Scientist: The target is acetyl-CoA carboxylase from Bacillota, with this sequence: MDKAWNKENESEKICERIKRYFTNRWRTRYWVSVVYYEPEHGYNLFLNIQPRNAYSRSIPIARLADCDYSELLDIITDVRQTYHFTLNYLNFPDDQVRKMRRNFR

The starting minibinder is: SNKEQIKKRIFESGDYILKNGNKLSKEELGELSGEFVAFVRALDDPKNVKEKLKKLEAAVKAFKNGKISVDELLKRLEELVKALKEYEAKKRAQ

Computed backbone of the complex, before any changes:
């Protein structure tokens, strides 16, 4: 069964989605949320955009169903070659958060 | 504290769309509502809001296809936001 995402090109697709929305750096904060999603045994990634003193948006940039931890690390590593955003981790066990932080300083 | 910050952002997002939805273009309202649905769904929504989330997701699709009004979309959004706030209020009362 083929996955809805492809390890060979998913990082490129994520970067294209970020490029569409990473258009204004003036007084605007950008960061990425990595969300463990147990029902799909995988992860969702969101680009968060918050202009100063304004409503923030969370843009879905990846839905990685049936994605293991090693595959997640590879994808994030590849995306960070182009976009080195701060990451936060949601619904991760605390020990996995520490591991992720060690890998992505 | 990450859960609290995320819940705060969900409520701020929902409240923004409800307050401003009639002032937004159809494209903007559809996009923001779709983003809201994706975000809430990804955060392991509580059992008691699952049906309202499904209804809102369907409403966003129908709205983007011109099948329902702004008012109908905002009603479904309001129902989900209220359910999320009620669930959180019950948890804090424990």
């Amino acid at each position: 069964m083929d996955k809805a995402w492809n390890k060979e090109n998913e990082s490129e697709k994520i970067c294209e989605r970020i490029k569409r929305y990473f258009t204004n750096r003036w007084r605007t904060r950008y960061w990425v949320s990595v969300v463990y999603y147990e029902p799909e045994h995988g992860y969702n990634l969101f680009l968060n955009i918050q202009p100063r003193n304004a409503y923030s948006r969370s843009i879905p940039i990846a839905r990685l169903a049936d994605c293991d931890y090693s595959e997640l690390l590879d994808i994030i590593t590849d995306v960070r070659q182009t976009y080195h955003f701060t990451l936060n981790y949601l619904n991760f066990p605390d020990d996995q958060v520490r591991k992720m932080r060690r890998n992505f300083r | 504290s990450n859960k609290e910050q995320i819940k705060k952002r969900i409520f701020e997002s929902g409240d923004y769309i409800l307050k401003n939805g009639n002032k937004l273009s159809k494209e903007e309202l559809g996009e923001l509502s779709g983003e809201f649905v994706a975000f809430v769904r990804a955060l392991d929504d509580p059992k008691n809001v699952k049906e309202k989330l499904k209804k809102l997701e369907a409403a966003v699709k129908a709205f983007k296809n011109g099948k329902i009004s702004v008012d109908e979309l905002l009603k479904r959004l309001e129902e989900l936001v209220k359910a999320l706030k009620e669930y959180e209020a019950k948890k804090r009362a424990q």

Colleague: Every structure and every effect on binding here comes from a predictive model's assessment of the interface, not from measurement.

Scientist: How does I6→Y/R9→S in the binder's first helix do?

Colleague: It ranks worse, so the start remains our baseline. I6 rests against target L90, while R9 hydrogen-bonds to target N48, S56 and S58. In the mutant the binder shifts, tyrosine only grazes L90, and serine hardly reaches S58. Either swap could be responsible.

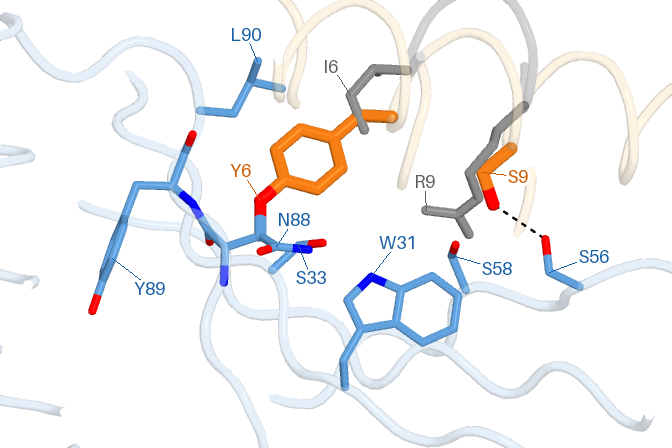
I6→Y/R9→S near target S56, S58 and L90, with old side chains gray, new ones orange and target residues blue. The close-ups each come from a single predicted structure, whose polar contacts are dashed; the text follows the consensus of the predictions, so the two can differ.

Scientist: What about Y16→Q, further along that helix?

Colleague: That mutant is far less likely to bind, by the model. Glutamine still lies against target Y55, as tyrosine does, but probably cannot match an aromatic ring's broad surface. Elsewhere, binder N2 leaves target L90, and binder E31 loses its hydrogen bond to target Y21.

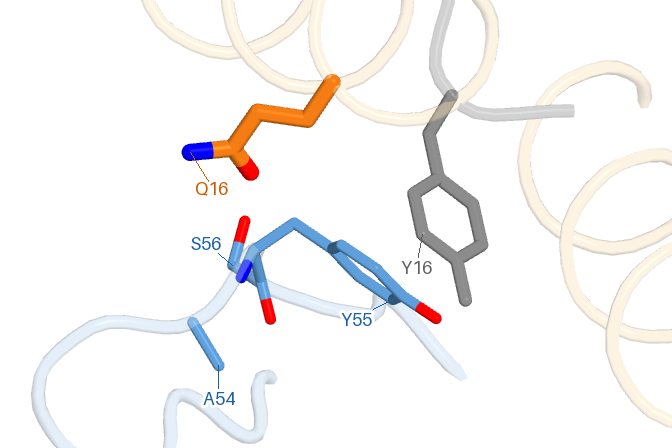
Y16→Q beside target A54, Y55 and S56.

Scientist: And F39→S in the second helix?

Colleague: It ranks far worse. Phenylalanine nestles against target F46 and S58, whereas with serine the model cannot place the binder reliably. A small polar side chain presumably leaves the nonpolar face of F46 uncovered.

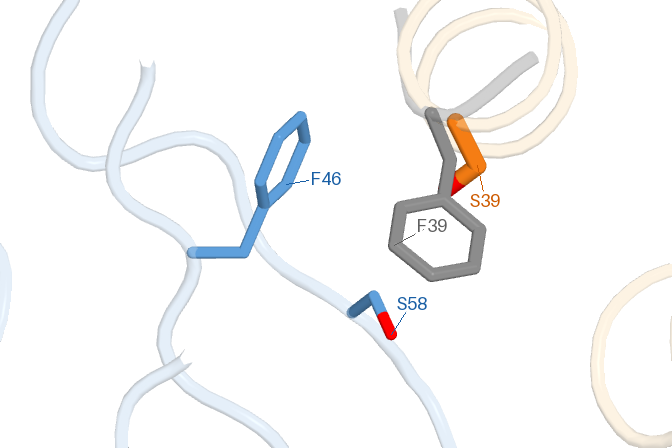
F39→S laid onto the baseline pose, with target F46 and S58.

Scientist: What happens with R41→M/L43→K, where the second helix runs into a loop?

Colleague: The model makes binding far less likely. In the baseline, R41 sits near the similarly positive target R63, and L43 contacts target V35 and L90. The mutant has no dependable docking arrangement. Putting a charged lysine against those hydrophobic residues may be costly, but this pair doesn't separate the two swaps.

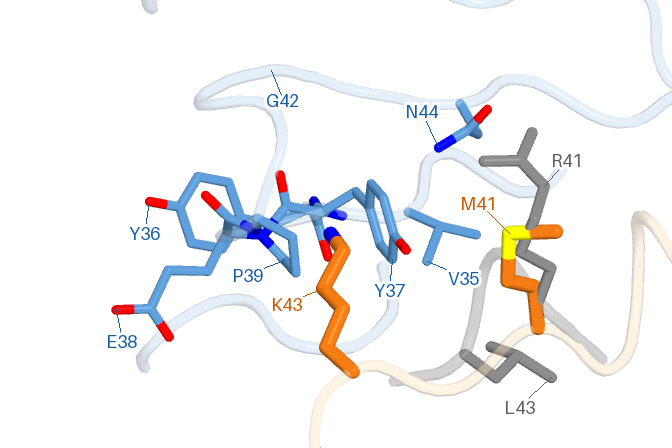
R41→M/L43→K laid onto the baseline pose, near target V35, Y37 and N44.

Scientist: How does E31→L fare, earlier in the second helix?

Colleague: It ranks far worse, and the binder's placement becomes uncertain. E31 forms a salt bridge with target R57 and a hydrogen bond with target Y21. Leucine can make neither, which plausibly explains the drop.

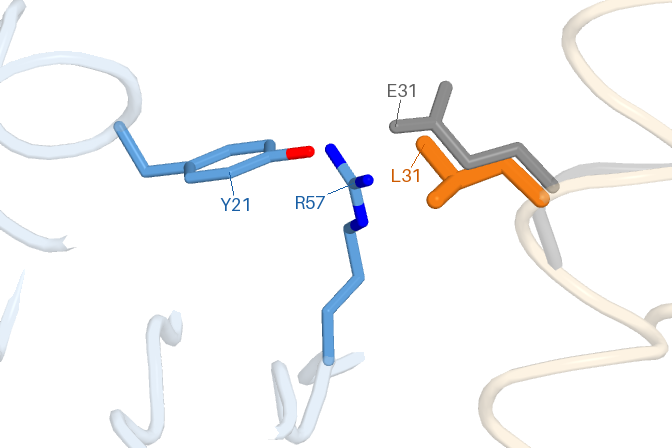
E31→L laid onto the baseline pose, with target Y21 and R57.

Scientist: And R9→T on its own?

Colleague: By the model, it is far less likely to bind. Arginine's hydrogen bonds give way to glancing contact with target S56 and S58, suggesting that threonine, though polar, is too short. Binder S13 gains a hydrogen bond to the backbone of target S56, but that doesn't compensate.

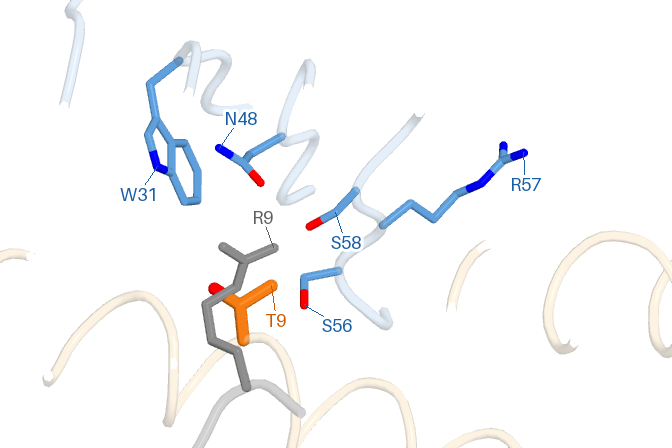
R9→T near target N48, S56, R57 and S58.

Scientist: What does I6→F/D44→V do?

Colleague: This mutant ranks better, and both swaps enter the baseline. F6 keeps the contact with target L90 and also reaches target S33. In the loop, D44 only brushes target N91, and V44 has no consistent partner. Binder L32 gains contact with target Y55, while binder N2 leaves L90. The larger ring may cover the target's strands more fully, though neither swap can take the credit alone.

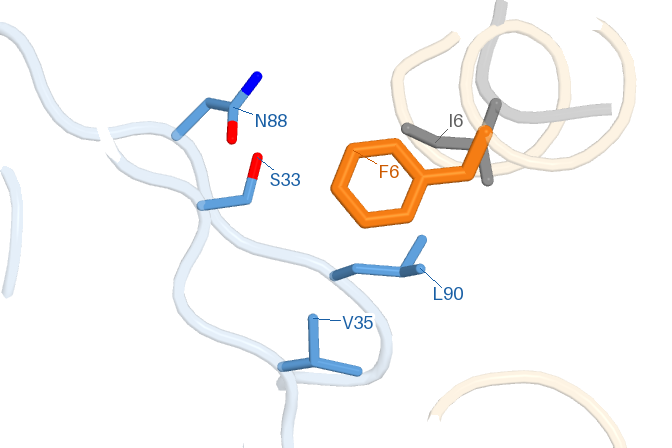
I6→F among target S33, V35, N88 and L90.

Scientist: From that baseline, how about A38→Y in the second helix?

Colleague: It ranks far worse. Alanine and tyrosine both sit against target P60, so the contacts alone don't explain it. My inference is that the helix approaches too closely here to hold a large ring comfortably.

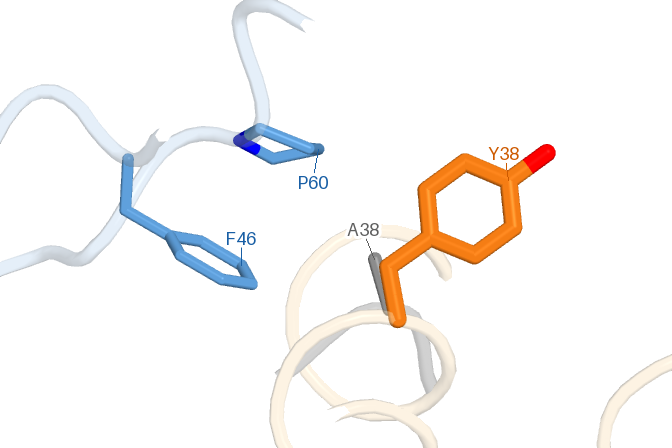
A38→Y beside target F46 and P60.

Scientist: And L43→M in the loop?

Colleague: Binding is less likely, by the model. Methionine meets the same target residues as leucine, V35 and L90, although binder L32 loses contact with target Y55. Branched leucine may fit this patch more snugly than a flexible, unbranched chain.

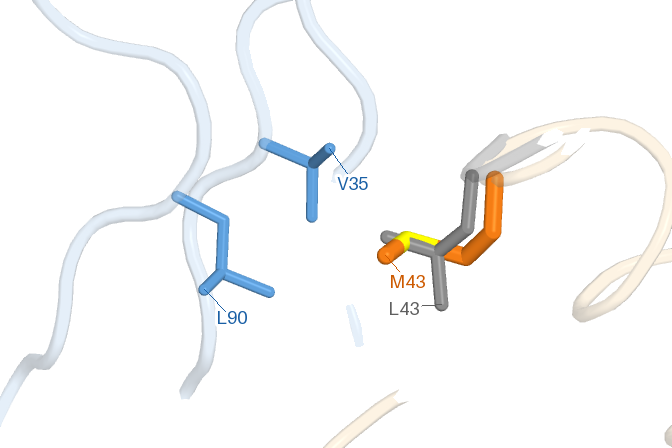
L43→M with target V35 and L90.

Scientist: What is the outcome for R9→D?

Colleague: It ranks far worse. In this baseline, R9 hydrogen-bonds to target S56 and S58 and to the backbone of target R57. With aspartate, the model settles on no trustworthy pose. Being short and negative, aspartate probably cannot stand in for a long hydrogen-bond donor.

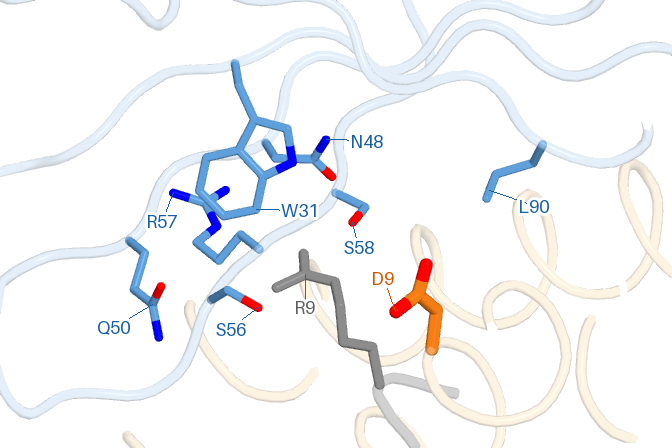
R9→D near target N48, S56, R57 and S58.

Scientist: How about the same charge reversal at another position, R41→D?

Colleague: That one ranks worse. It removes the positive charge next to target R63 and keeps the hydrogen bond from the binder's backbone to target Y37. Charge alone would suggest a gain, so these contacts don't account for the result. One possibility is that aspartate supports the helix less well than arginine.

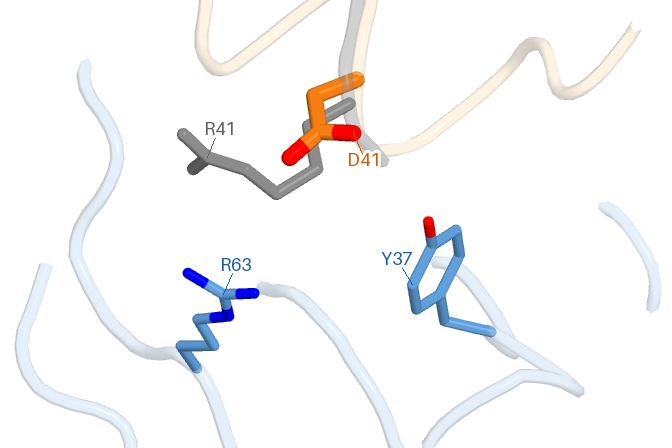
R41→D with target Y37 and R63.

Scientist: And R9→M?

Colleague: The mutant is far less likely to bind, by the model, and its position on the target is unresolved. Methionine offers much of arginine's length but cannot donate its hydrogen bonds to target S56, R57 and S58. Reach alone appears insufficient.

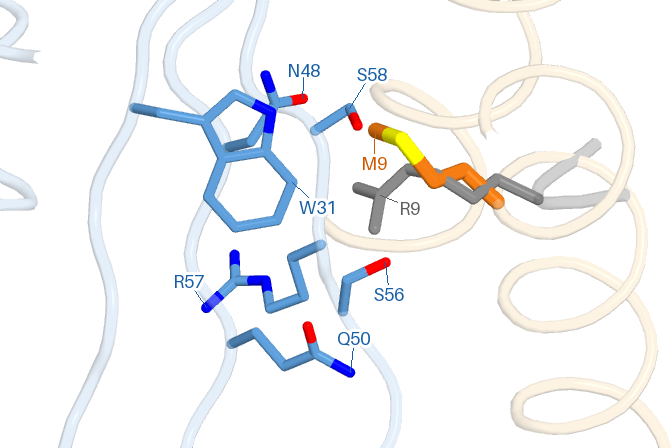
R9→M near target W31, S56, R57 and S58.

Scientist: Where does A38→L land?

Colleague: It ranks far worse. Alanine's methyl group fits against target P60, while leucine yields no reliable complex. Taken with the tyrosine mutant, this suggests there is little room here, whether the extra bulk is aromatic or aliphatic.

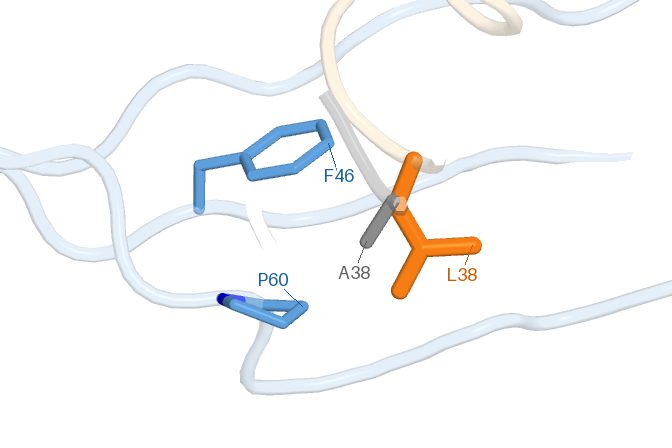
A38→L beside target F46 and P60.

Scientist: What about E35→W, in the middle of the second helix?

Colleague: By the model, binding becomes far less likely. E35 forms a salt bridge with target R57 and lies along target I59 and P60. With tryptophan the binder docks differently, and the ring meets target R17, P60, I61, A62 and R63. Those contacts apparently don't make up for the lost charge pair and the changed arrangement.

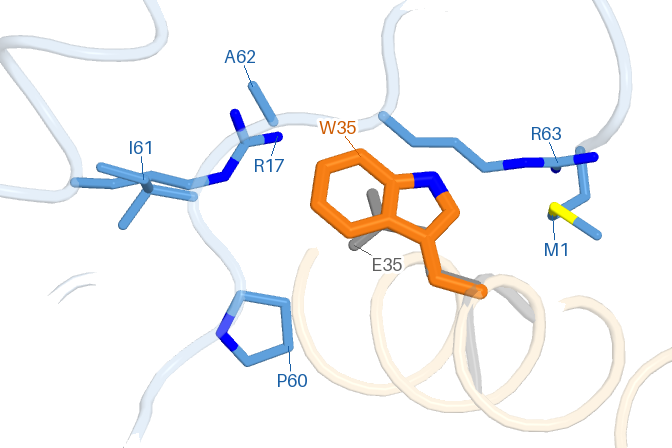
E35→W with the old binder laid onto the new pose, near target R17, P60, I61, A62 and R63.

Scientist: How does the pair R9→H/R41→D do?

Colleague: It ranks far worse. Histidine touches and hydrogen-bonds to target S56, but lacks arginine's bonds to target S58 and the R57 backbone. D41 hydrogen-bonds to target Y37, and the like-charge pairing with target R63 is gone. Since R41→D alone costs less, histidine probably adds a penalty of its own.

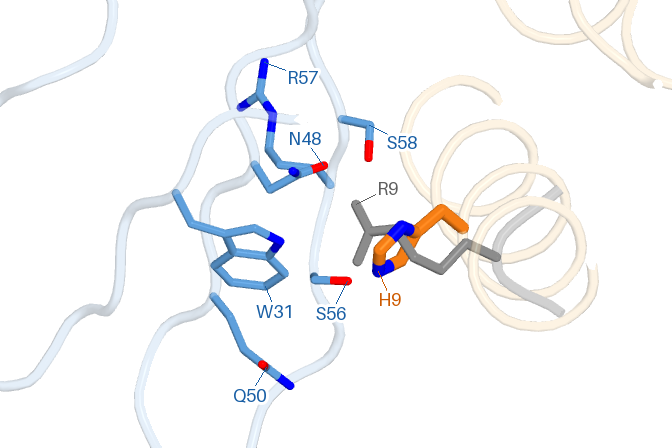
R9→H near target N48, S56, R57 and S58.

Scientist: And E31→R?

Colleague: The model finds it far less likely to bind and gives it no clear placement. The swap replaces glutamate's salt bridge to target R57 with a positive charge that would be expected to repel it. Together with the leucine result, that points to a preference for an acid here.

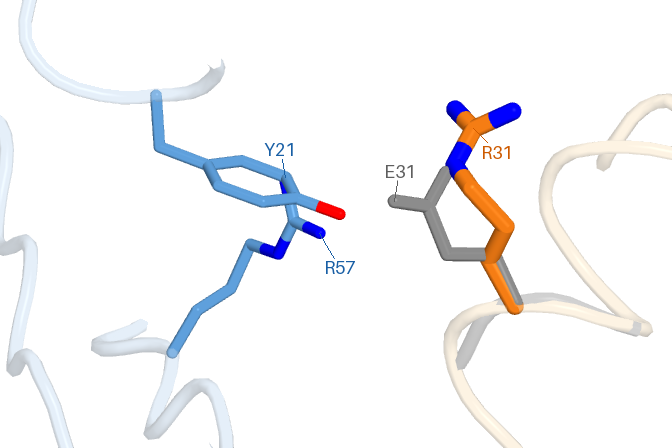
E31→R with target Y21 and R57.

Scientist: What does N2→E/F6→L do at the start of the first helix?

Colleague: This pair ranks worse. N2 hydrogen-bonds to the backbone of target Y89, whereas glutamate only skims target Y89, L90 and R101. Leucine at position 6 keeps L90 but loses target S33, and binder L32 parts from target Y55. Losing the amide donor, the ring or both could matter.

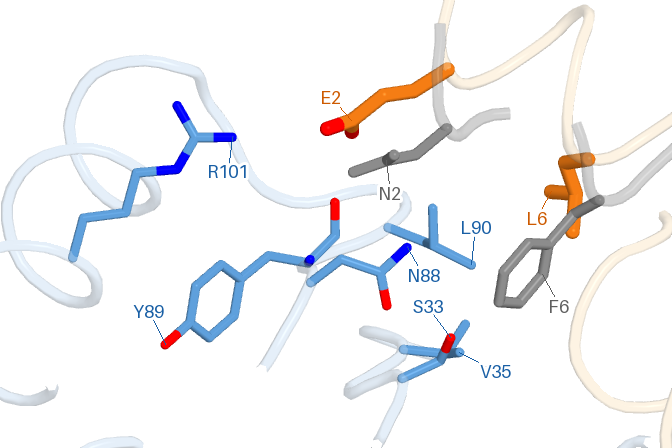
N2→E/F6→L near target S33, Y89, L90 and R101.

Scientist: How about F39→M?

Colleague: It is far more likely to bind, by the model, and joins the baseline. Methionine contacts target F46 and S58 just as phenylalanine does, so the visible changes lie elsewhere. Binder F6 now reaches target F46, binder N2 meets target L90, and binder K3 hydrogen-bonds to target N91. Meanwhile binder L32 loses target Y55, and binder E35 loses target I59. Methionine may supply the nonpolar bulk that serine lacks while flexing enough to let the first helix settle closer.

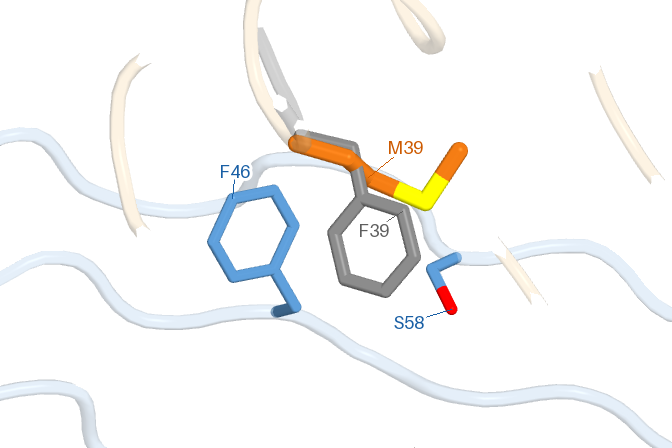
F39→M beside target F46 and S58.

Scientist: And D45→Y in the loop?

Colleague: It ranks better and is kept. Neither side chain makes lasting contact with the target, so the effect looks indirect. Neighboring binder V44 now leans on target Y37 and P39, and binder N2 hydrogen-bonds to the backbone of target Y89, while binder F6 loses target S33. The swap may reshape the loop so that valine meets the target.

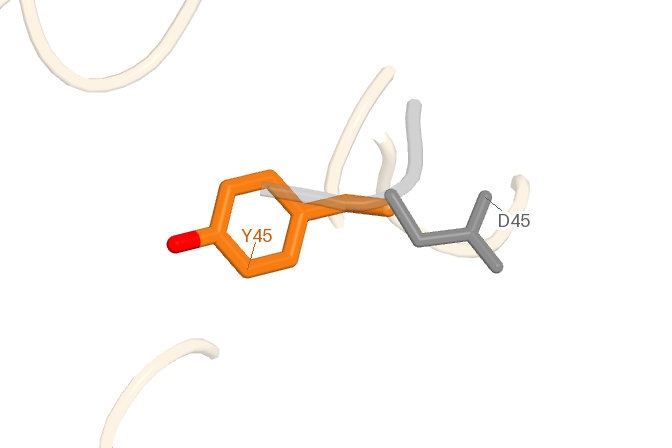
D45→Y, with no target residue close enough to be drawn.

Scientist: Which design is best overall?

Colleague: The one carrying I6→F/F39→M/D44→V/D45→Y. It ranks far better than the start, and its interface is predicted with confidence. Its sequence is: SNKEQFKKRIFESGDYILKNGNKLSKEELGELSGEFVAMVRALVYPKNVKEKLKKLEAAVKAFKNGKISVDELLKRLEELVKALKEYEAKKRAQ

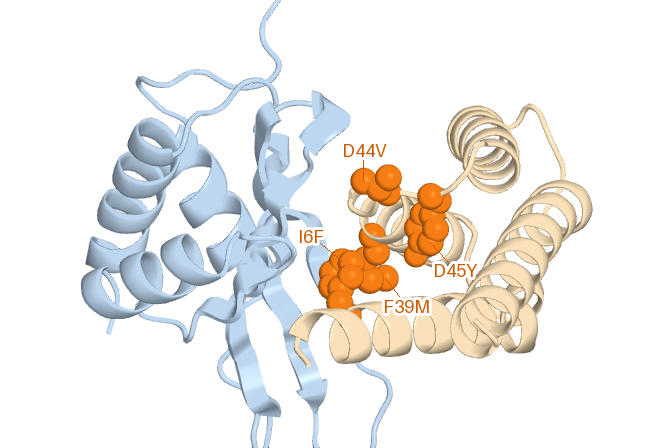
The whole final complex, with the target pale blue, the binder pale orange and side chains that differ from the start as orange spheres.

Scientist: So what does this target want from a binder?

Colleague: The predictions favor polar anchors beside a closely fitted hydrophobic patch. On the polar side, they favor arginine at binder position 9, donating hydrogen bonds around target S58, and glutamates at 31 and 35, both pairing with target R57. Aromatic binder Y16 suits target Y55.

On the hydrophobic side, they favor methionine at binder position 39 against target F46, and small alanine at 38 against target P60. Binder F6, over target F46 and L90, and binder V44, by target Y37 and P39, are supported as a pair, with binder Y45 apparently helping indirectly. Leucine is preferred to methionine at 43, although it isn't among the final design's main contacts.

The predictions argue against replacing binder R9, removing either acidic anchor, adding bulk at 38, or trading the side chains at 16 and 39 for smaller polar ones. They also favor arginine over aspartate at binder position 41, despite the like charge of target R63 nearby.